Designing a minibinder against a RelE/ParE family toxin

How can a small helical protein cover exposed hydrophobic side chains while also satisfying the charges around them? That is the problem posed by this site on a type II toxin-antitoxin system RelE/ParE family toxin from Cyclobacteriaceae, where aromatic and aliphatic groups lie among acidic and basic ones.

The target sequence is: MGKPEIIWDVKARNSLKKQIDHIKKDSLQAAEKIRDDIFDILDDLPANPLKFPSDKFKTDNDGNSRAFEKHGLRIAYLVSESYIKILRVRHVKQEPQQY

The starting binder, 78 residues long, is: MFEEVARRMEKVLKELLKRGELTARDIYVELLWSILEYIEKNVKDEKEKSRLADEFSKIINAIKRRLKAEEERRRRRQ

The two are predicted to dock like this:
Amino acid sequence: MGKPEIIWDVKARNSLKKQIDHIKKDSLQAAEKIRDDIFDILDDLPANPLKFPSDKFKTDNDGNSRAFEKHGLRIAYLVSESYIKILRVRHVKQEPQQY
Amino acid sequence: MFEEVARRMEKVLKELLKRGELTARDIYVELLWSILEYIEKNVKDEKEKSRLADEFSKIINAIKRRLKAEEERRRRRQ
Repeated sequence: MGKPEIIWDVKARNSLKKQIDHIKKDSLQAAEKIRDDIFDILDDLPANPLKFPSDKFKTDNDGNSRAFEKHGLRIAYLVSESYIKILRVRHVKQEPQQY
Repeated sequence: MFEEVARRMEKVLKELLKRGELTARDIYVELLWSILEYIEKNVKDEKEKSRLADEFSKIINAIKRRLKAEEERRRRRQ
């Protein structure tokens, strides 16, 4: 049994890229650091998928919907046997919504 | 078919890694950006969009794994 693979919801990917591109307008170096810090977390996540807390914005959460925050972004993901799916990315200053 | 595309891309990307111009991280992120953007813009059915995004995420992961292995081999030879 191998480690679960990271897969992406299209909207989550779009949101992350948009946030990084926004920062890039002001500083390429800052955008690259934020990208690398987030992908360092994601690269390590398959070794311990439940490392981060349950996502409080997920209704009827069975404990497999998790989230972490880094550089002012909140990244929510779903753990399953075969994969970790990146479901949502938002800036923490945006109004949170249940899902 | 998608596995064969990944192998062909891997050969080209390994050559770029040998030249020291890009990292495996750079290549992985660019593939993730470009391919999933293409799916979002060109696939209308939401169920198919999700299915294709899942499949290509896995292909991109396989490419990343092979490129990282090549990076590690190059470091050991230096």

Every structure and binding effect described here is computed, so each is a plausible estimate and none is a measurement.

In the starting model, binder helix 2 lies across the target's Trp8, Arg13 and Phe39, while helix 3 runs along the target strand that includes Ile7. Each round alters the working design, meaning the best design so far, and is judged against it.

Round 1. Problem: What happens when binder Lys68, in helix 3, changes to Arg? Solution: Predicted binding stays about the same. Either positive side chain forms a salt bridge with target Asp43, and an added bridge between binder Arg19 and target Glu32 brings no evident benefit. The working design keeps Lys68.

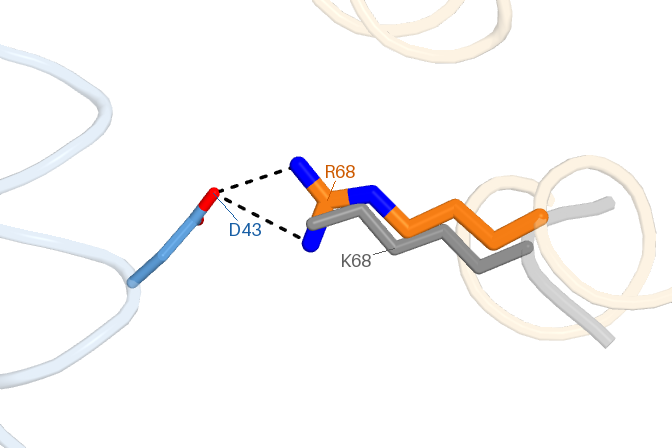
Binder Lys68 to Arg is shown beside target Asp43, with the old side chain gray, the new one orange and the target residue blue. Each close-up shows one of several predicted models, with close polar atoms joined by dashes; the text goes by what most predictions agree on, which may be fewer bonds.

Round 2. Problem: How does the binder fare with Ala53 to Lys in helix 3? Solution: It is predicted to bind far worse. Alanine only grazes target Trp8 and Val10, and the lysine variant cannot be placed reliably on the target. There may be too little room for a long, charged side chain, though no dependable new contacts confirm this. Ala53 stays.

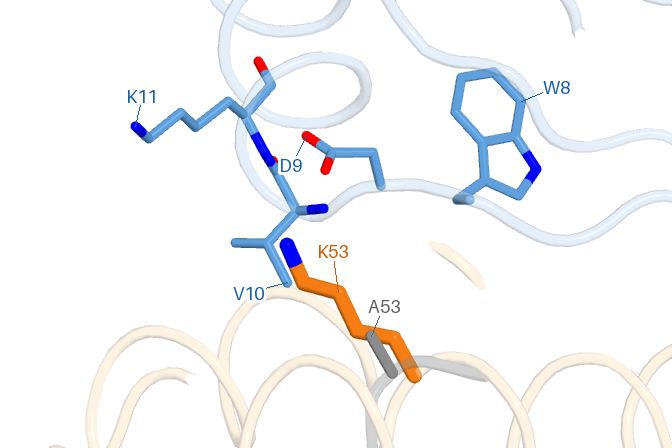
Binder Ala53 to Lys is laid onto the earlier design's pose, near target Trp8, Asp9, Val10 and Lys11.

Round 3. Problem: What does Leu32 to Phe do in binder helix 2? Solution: The substitution is predicted to diminish binding greatly. Leucine nestles against target Trp8, Arg13 and Phe39, whereas phenylalanine retains only Trp8. Binder Tyr28 gains a hydrogen bond to target Asp43 but leaves Phe39, and binder Val29 leaves target Arg35, suggesting that the rigid ring disturbs the fit of its neighbors. Leu32 is retained.

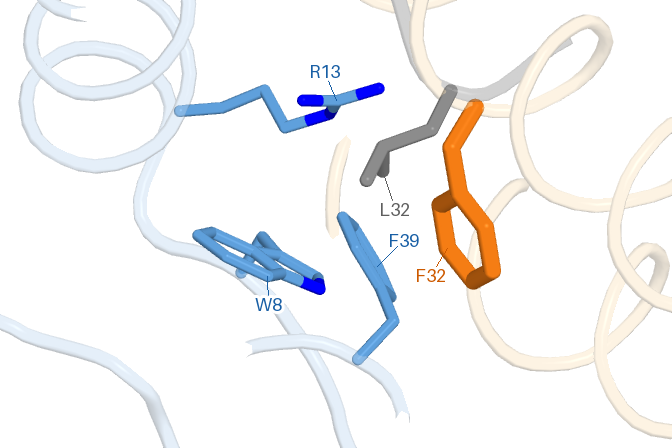
Binder Leu32 to Phe appears with target Trp8, Arg13 and Phe39.

Round 4. Problem: What follows from pairing Glu40 to Thr in binder helix 2 with Ser57 to Leu in helix 3? Solution: Far worse binding is predicted. Originally, Glu40 touches target Val10 and hydrogen bonds to Asn14, while Ser57 touches target Ile7 and hydrogen bonds to the backbone of Trp8. The variant has no trustworthy bound arrangement. Leucine lacks serine's hydroxyl and threonine has less reach than glutamate, but neither can be blamed alone. Both are dropped.

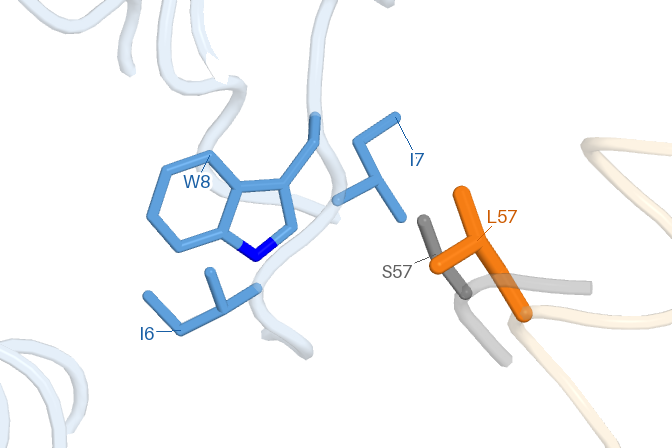
Binder Ser57 to Leu is drawn beside target Ile6, Ile7 and Trp8.

Round 5. Problem: What is the effect of Tyr28 to Arg in binder helix 2? Solution: This variant is predicted to bind much worse. Tyrosine rests against target Phe39, while with arginine the binder's placement becomes uncertain. Exchanging an aromatic ring for a flexible, charged group plausibly spoils that hydrophobic contact. Tyr28 remains.

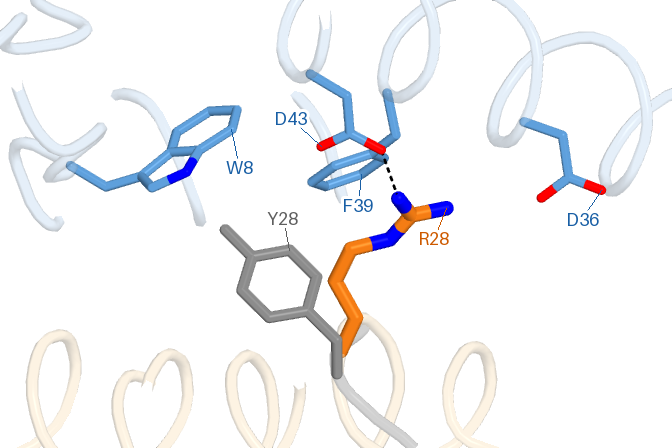
Binder Tyr28 to Arg is shown with target Trp8, Asp36, Phe39 and Asp43.

Round 6. Problem: How does Arg25 to Lys, in binder helix 2, compare? Solution: It is predicted to diminish binding. Arginine forms salt bridges with target Asp36, Asp40 and Asp43 and leans on Phe39. Lysine keeps the Asp40 bridge and a hydrogen bond to the backbone of Asp36, but loses the other bridges and the Phe39 contact. Arginine's broad guanidinium group probably spans this acidic cluster as a single amine cannot, and Arg25 stays.

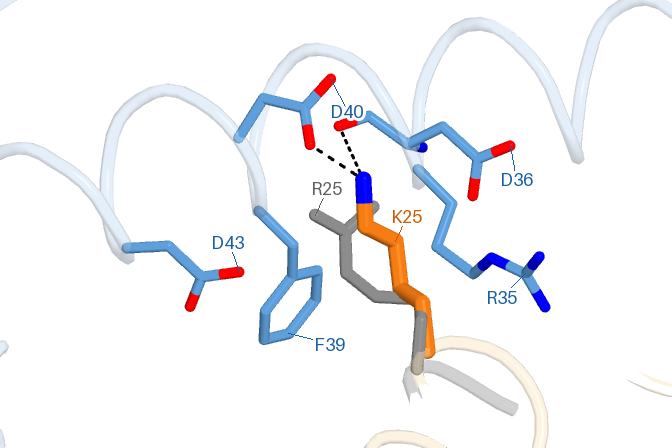
Binder Arg25 to Lys appears among target Arg35, Asp36, Phe39, Asp40 and Asp43.

Round 7. Problem: What comes of changing binder Tyr28 to Met? Solution: The design is predicted to bind worse. Methionine still meets target Phe39, but binder Trp33 loses target Ile20 and Phe39, and binder Lys68 loses its bridge to target Asp43. Together with the arginine result, this suggests that a hydrophobic chain only partly replaces the shape of tyrosine's ring. The substitution is set aside.

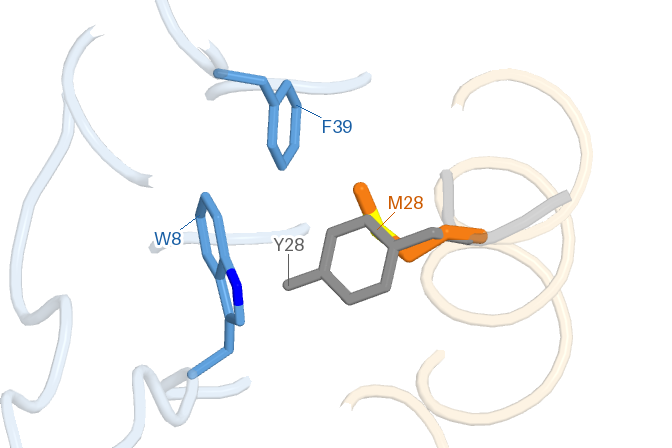
Binder Tyr28 to Met is drawn next to target Trp8 and Phe39.

Round 8. Problem: What does the binder make of Leu32 to Trp? Solution: Predicted binding diminishes sharply. Like phenylalanine, tryptophan keeps target Trp8 and gives up Arg13 and Phe39. Despite some new contacts elsewhere, binder Trp33, Glu40 and Asp54 lose their packing with target Phe39, Val10 and Ile7, respectively. Both aromatic replacements appear too bulky for this spot, and Leu32 is kept.

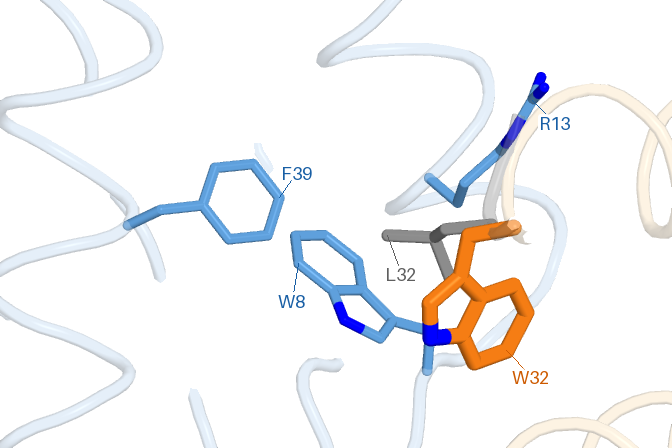
Binder Leu32 to Trp is shown against target Trp8, Arg13 and Phe39.

Round 9. Problem: What if Val29 to Asp accompanies Leu32 to Trp in binder helix 2? Solution: The pair is predicted to bind far worse than the working design. Position 29 trades packing against target Arg35 and Phe39 for salt bridges with Arg13 and Arg35. Binder Trp32 misses target Phe39, and binder Trp33 loses target Leu16 and Arg13, including a backbone hydrogen bond. The new charge pairs apparently cannot offset the lost packing, although aspartate's own effect is unclear because Trp32 alone fares badly too. Neither is adopted.

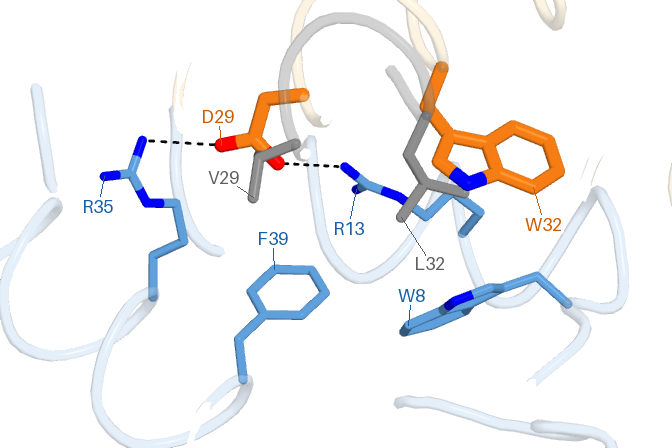
Binder Val29 to Asp and Leu32 to Trp appear with target Trp8, Arg13, Arg35 and Phe39.

Round 10. Problem: How does Lys64 to Arg in helix 3 affect the binder? Solution: Binding is predicted to be essentially unchanged. Arginine preserves the salt bridge with target Asp43, binder Lys68 loses its own, and binder Tyr28 gains a hydrogen bond to target Trp8. Either positive group seems adequate here, and the working design keeps Lys64.

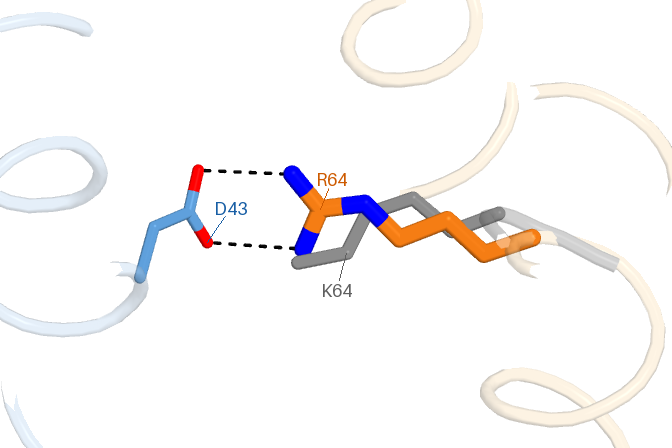
Binder Lys64 to Arg is drawn beside target Asp43.

Round 11. Problem: What results from Glu40 to Asp in binder helix 2? Solution: The substitution is predicted to boost binding. Aspartate touches target Val10 and hydrogen bonds to Asn14 just as glutamate does, while binder Lys68 loses its bridge to target Asp43. These contacts do not explain the gain, though a shorter side chain may give up less freedom on binding. Asp40 enters the working design.

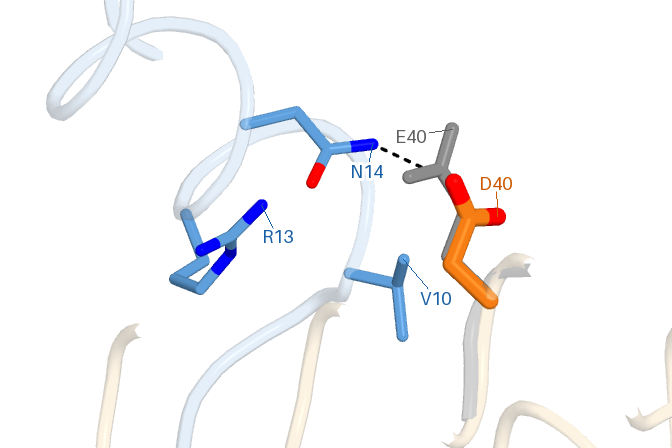
Binder Glu40 to Asp is shown near target Val10, Arg13 and Asn14.

Round 12. Problem: How does the design respond to Lys58 to Leu in binder helix 3? Solution: Better binding is predicted. Lysine contacts only target Ile7, whereas leucine also lies against Glu5 and Tyr83. A branched hydrophobic side chain probably covers this strand surface more fully, with no charge to keep hydrated. Leu58 is carried forward alongside binder Asp40.

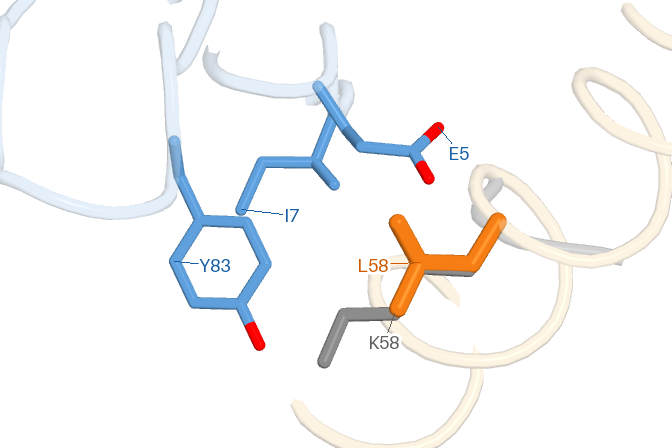
Binder Lys58 to Leu appears with target Glu5, Ile7 and Tyr83.

Round 13. Problem: What happens with Leu36 to Tyr in binder helix 2? Solution: It is predicted to diminish binding severely. Tyrosine keeps leucine's contacts with target Trp8 and Arg13, adds Val10, and hydrogen bonds to the Trp8 backbone. However, binder Ser57 loses its bond to that backbone, binder Ser50 its bond to target Lys85, and binder Asp54 its contact with target Ile7. The larger residue may gain its contacts by displacing helix 3. Leu36 stays.

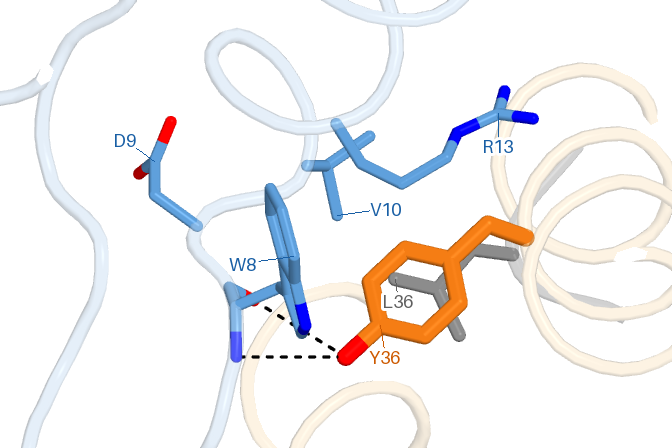
Binder Leu36 to Tyr is drawn among target Trp8, Asp9, Val10 and Arg13.

Round 14. Problem: What does Tyr38 to Phe do in binder helix 2? Solution: Predicted binding holds roughly level. Neither ring makes lasting contact with the target, so the hydroxyl presumably matters little to the interface. The working design retains Tyr38.

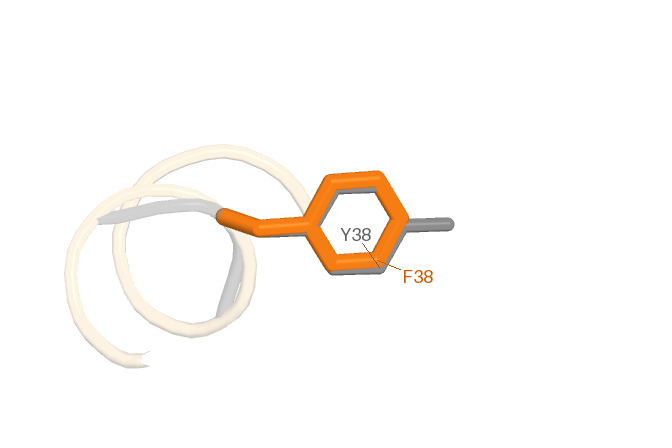
Binder Tyr38 to Phe is shown with no target residue near enough to draw.

Round 15. Problem: What comes of combining Asp54 to Leu and Lys64 to Asn in binder helix 3? Solution: The variant is predicted to bind about equally well. Leu54 keeps target Ile7 and adds Tyr83 but forfeits the salt bridge to Lys85. Asn64 lets go of target Asp43, and binder Ser50 loses its hydrogen bond to target Lys85. Added packing may balance the polar losses, or all may matter little. Neither substitution is kept.

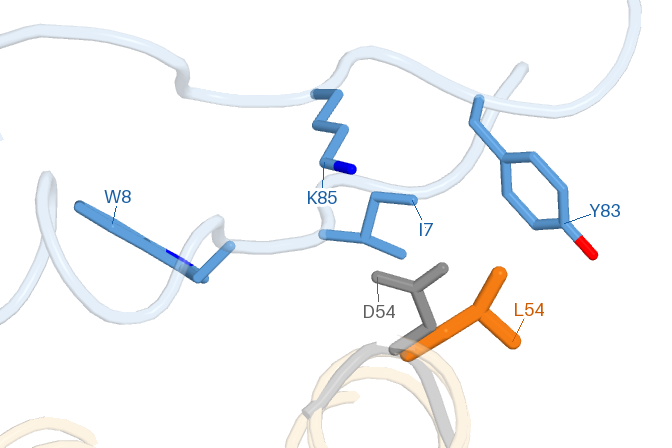
Binder Asp54 to Leu appears beside target Ile7, Trp8, Tyr83 and Lys85.

Round 16. Problem: How does the binder fare with Arg8 to Tyr in helix 1 and Glu21 to Asp in a loop? Solution: Together they are predicted to boost binding. Neither position steadily touches the target, before or after. Binder Trp33 gains contact with target Phe39, while binder Leu32 loses target Arg13. The effect may be indirect, but the contacts do not account for it, and neither substitution can be credited separately. Both join the working design.

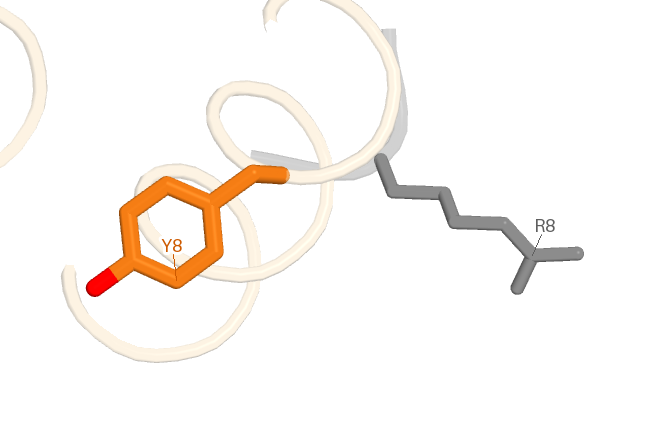
Binder Arg8 to Tyr is shown with the old binder laid onto the new pose and no target residue close enough to draw.

The best design overall carries Arg8 to Tyr, Glu21 to Asp, Glu40 to Asp and Lys58 to Leu. It is predicted to bind far better than the starting binder, and its interface is modelled with confidence.

Its sequence is: MFEEVARYMEKVLKELLKRGDLTARDIYVELLWSILEYIDKNVKDEKEKSRLADEFSLIINAIKRRLKAEEERRRRRQ

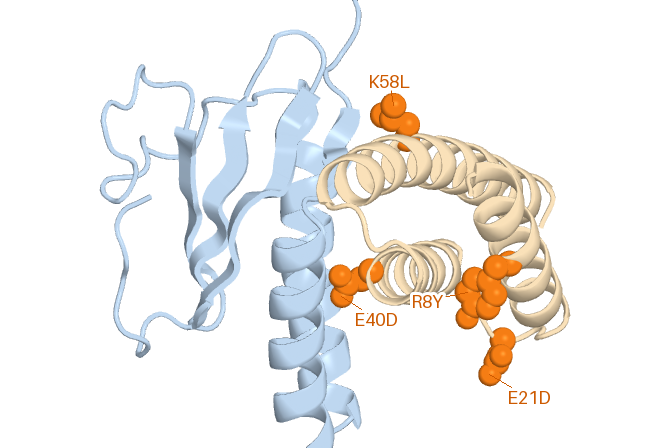
The whole final complex shows the target in pale blue and the binder in pale orange, with side chains that differ from the start as orange spheres.

What does this target want from a binder? The predictions favor a closely fitted hydrophobic face on helix 2, with aromatic Tyr28 and compact Val29 against target Phe39, and leucines at 32 and 36 against target Trp8. Binder Trp33, never varied, covers the target helix from Arg13 to Ile20. Around that face, they favor arginine at binder position 25 for the target's acidic cluster and a short aspartate at 40 beside target Asn14.

On helix 3, the predictions favor a small residue at 53 and leucine at 58 over target Ile7 and Tyr83, with binder Ser57 and Asn61 hydrogen bonding to the target strand's backbone. Binder positions 64 and 68 accept lysine or arginine, and Tyr8 with Asp21 is favored as a pair away from the interface. The changes to avoid are aromatic bulk at binder positions 32 and 36, lysine at 25 or 53, and loss of the ring at 28. Extra hydrogen bonds and salt bridges bring no predicted advantage here when they come at the cost of the surrounding fit.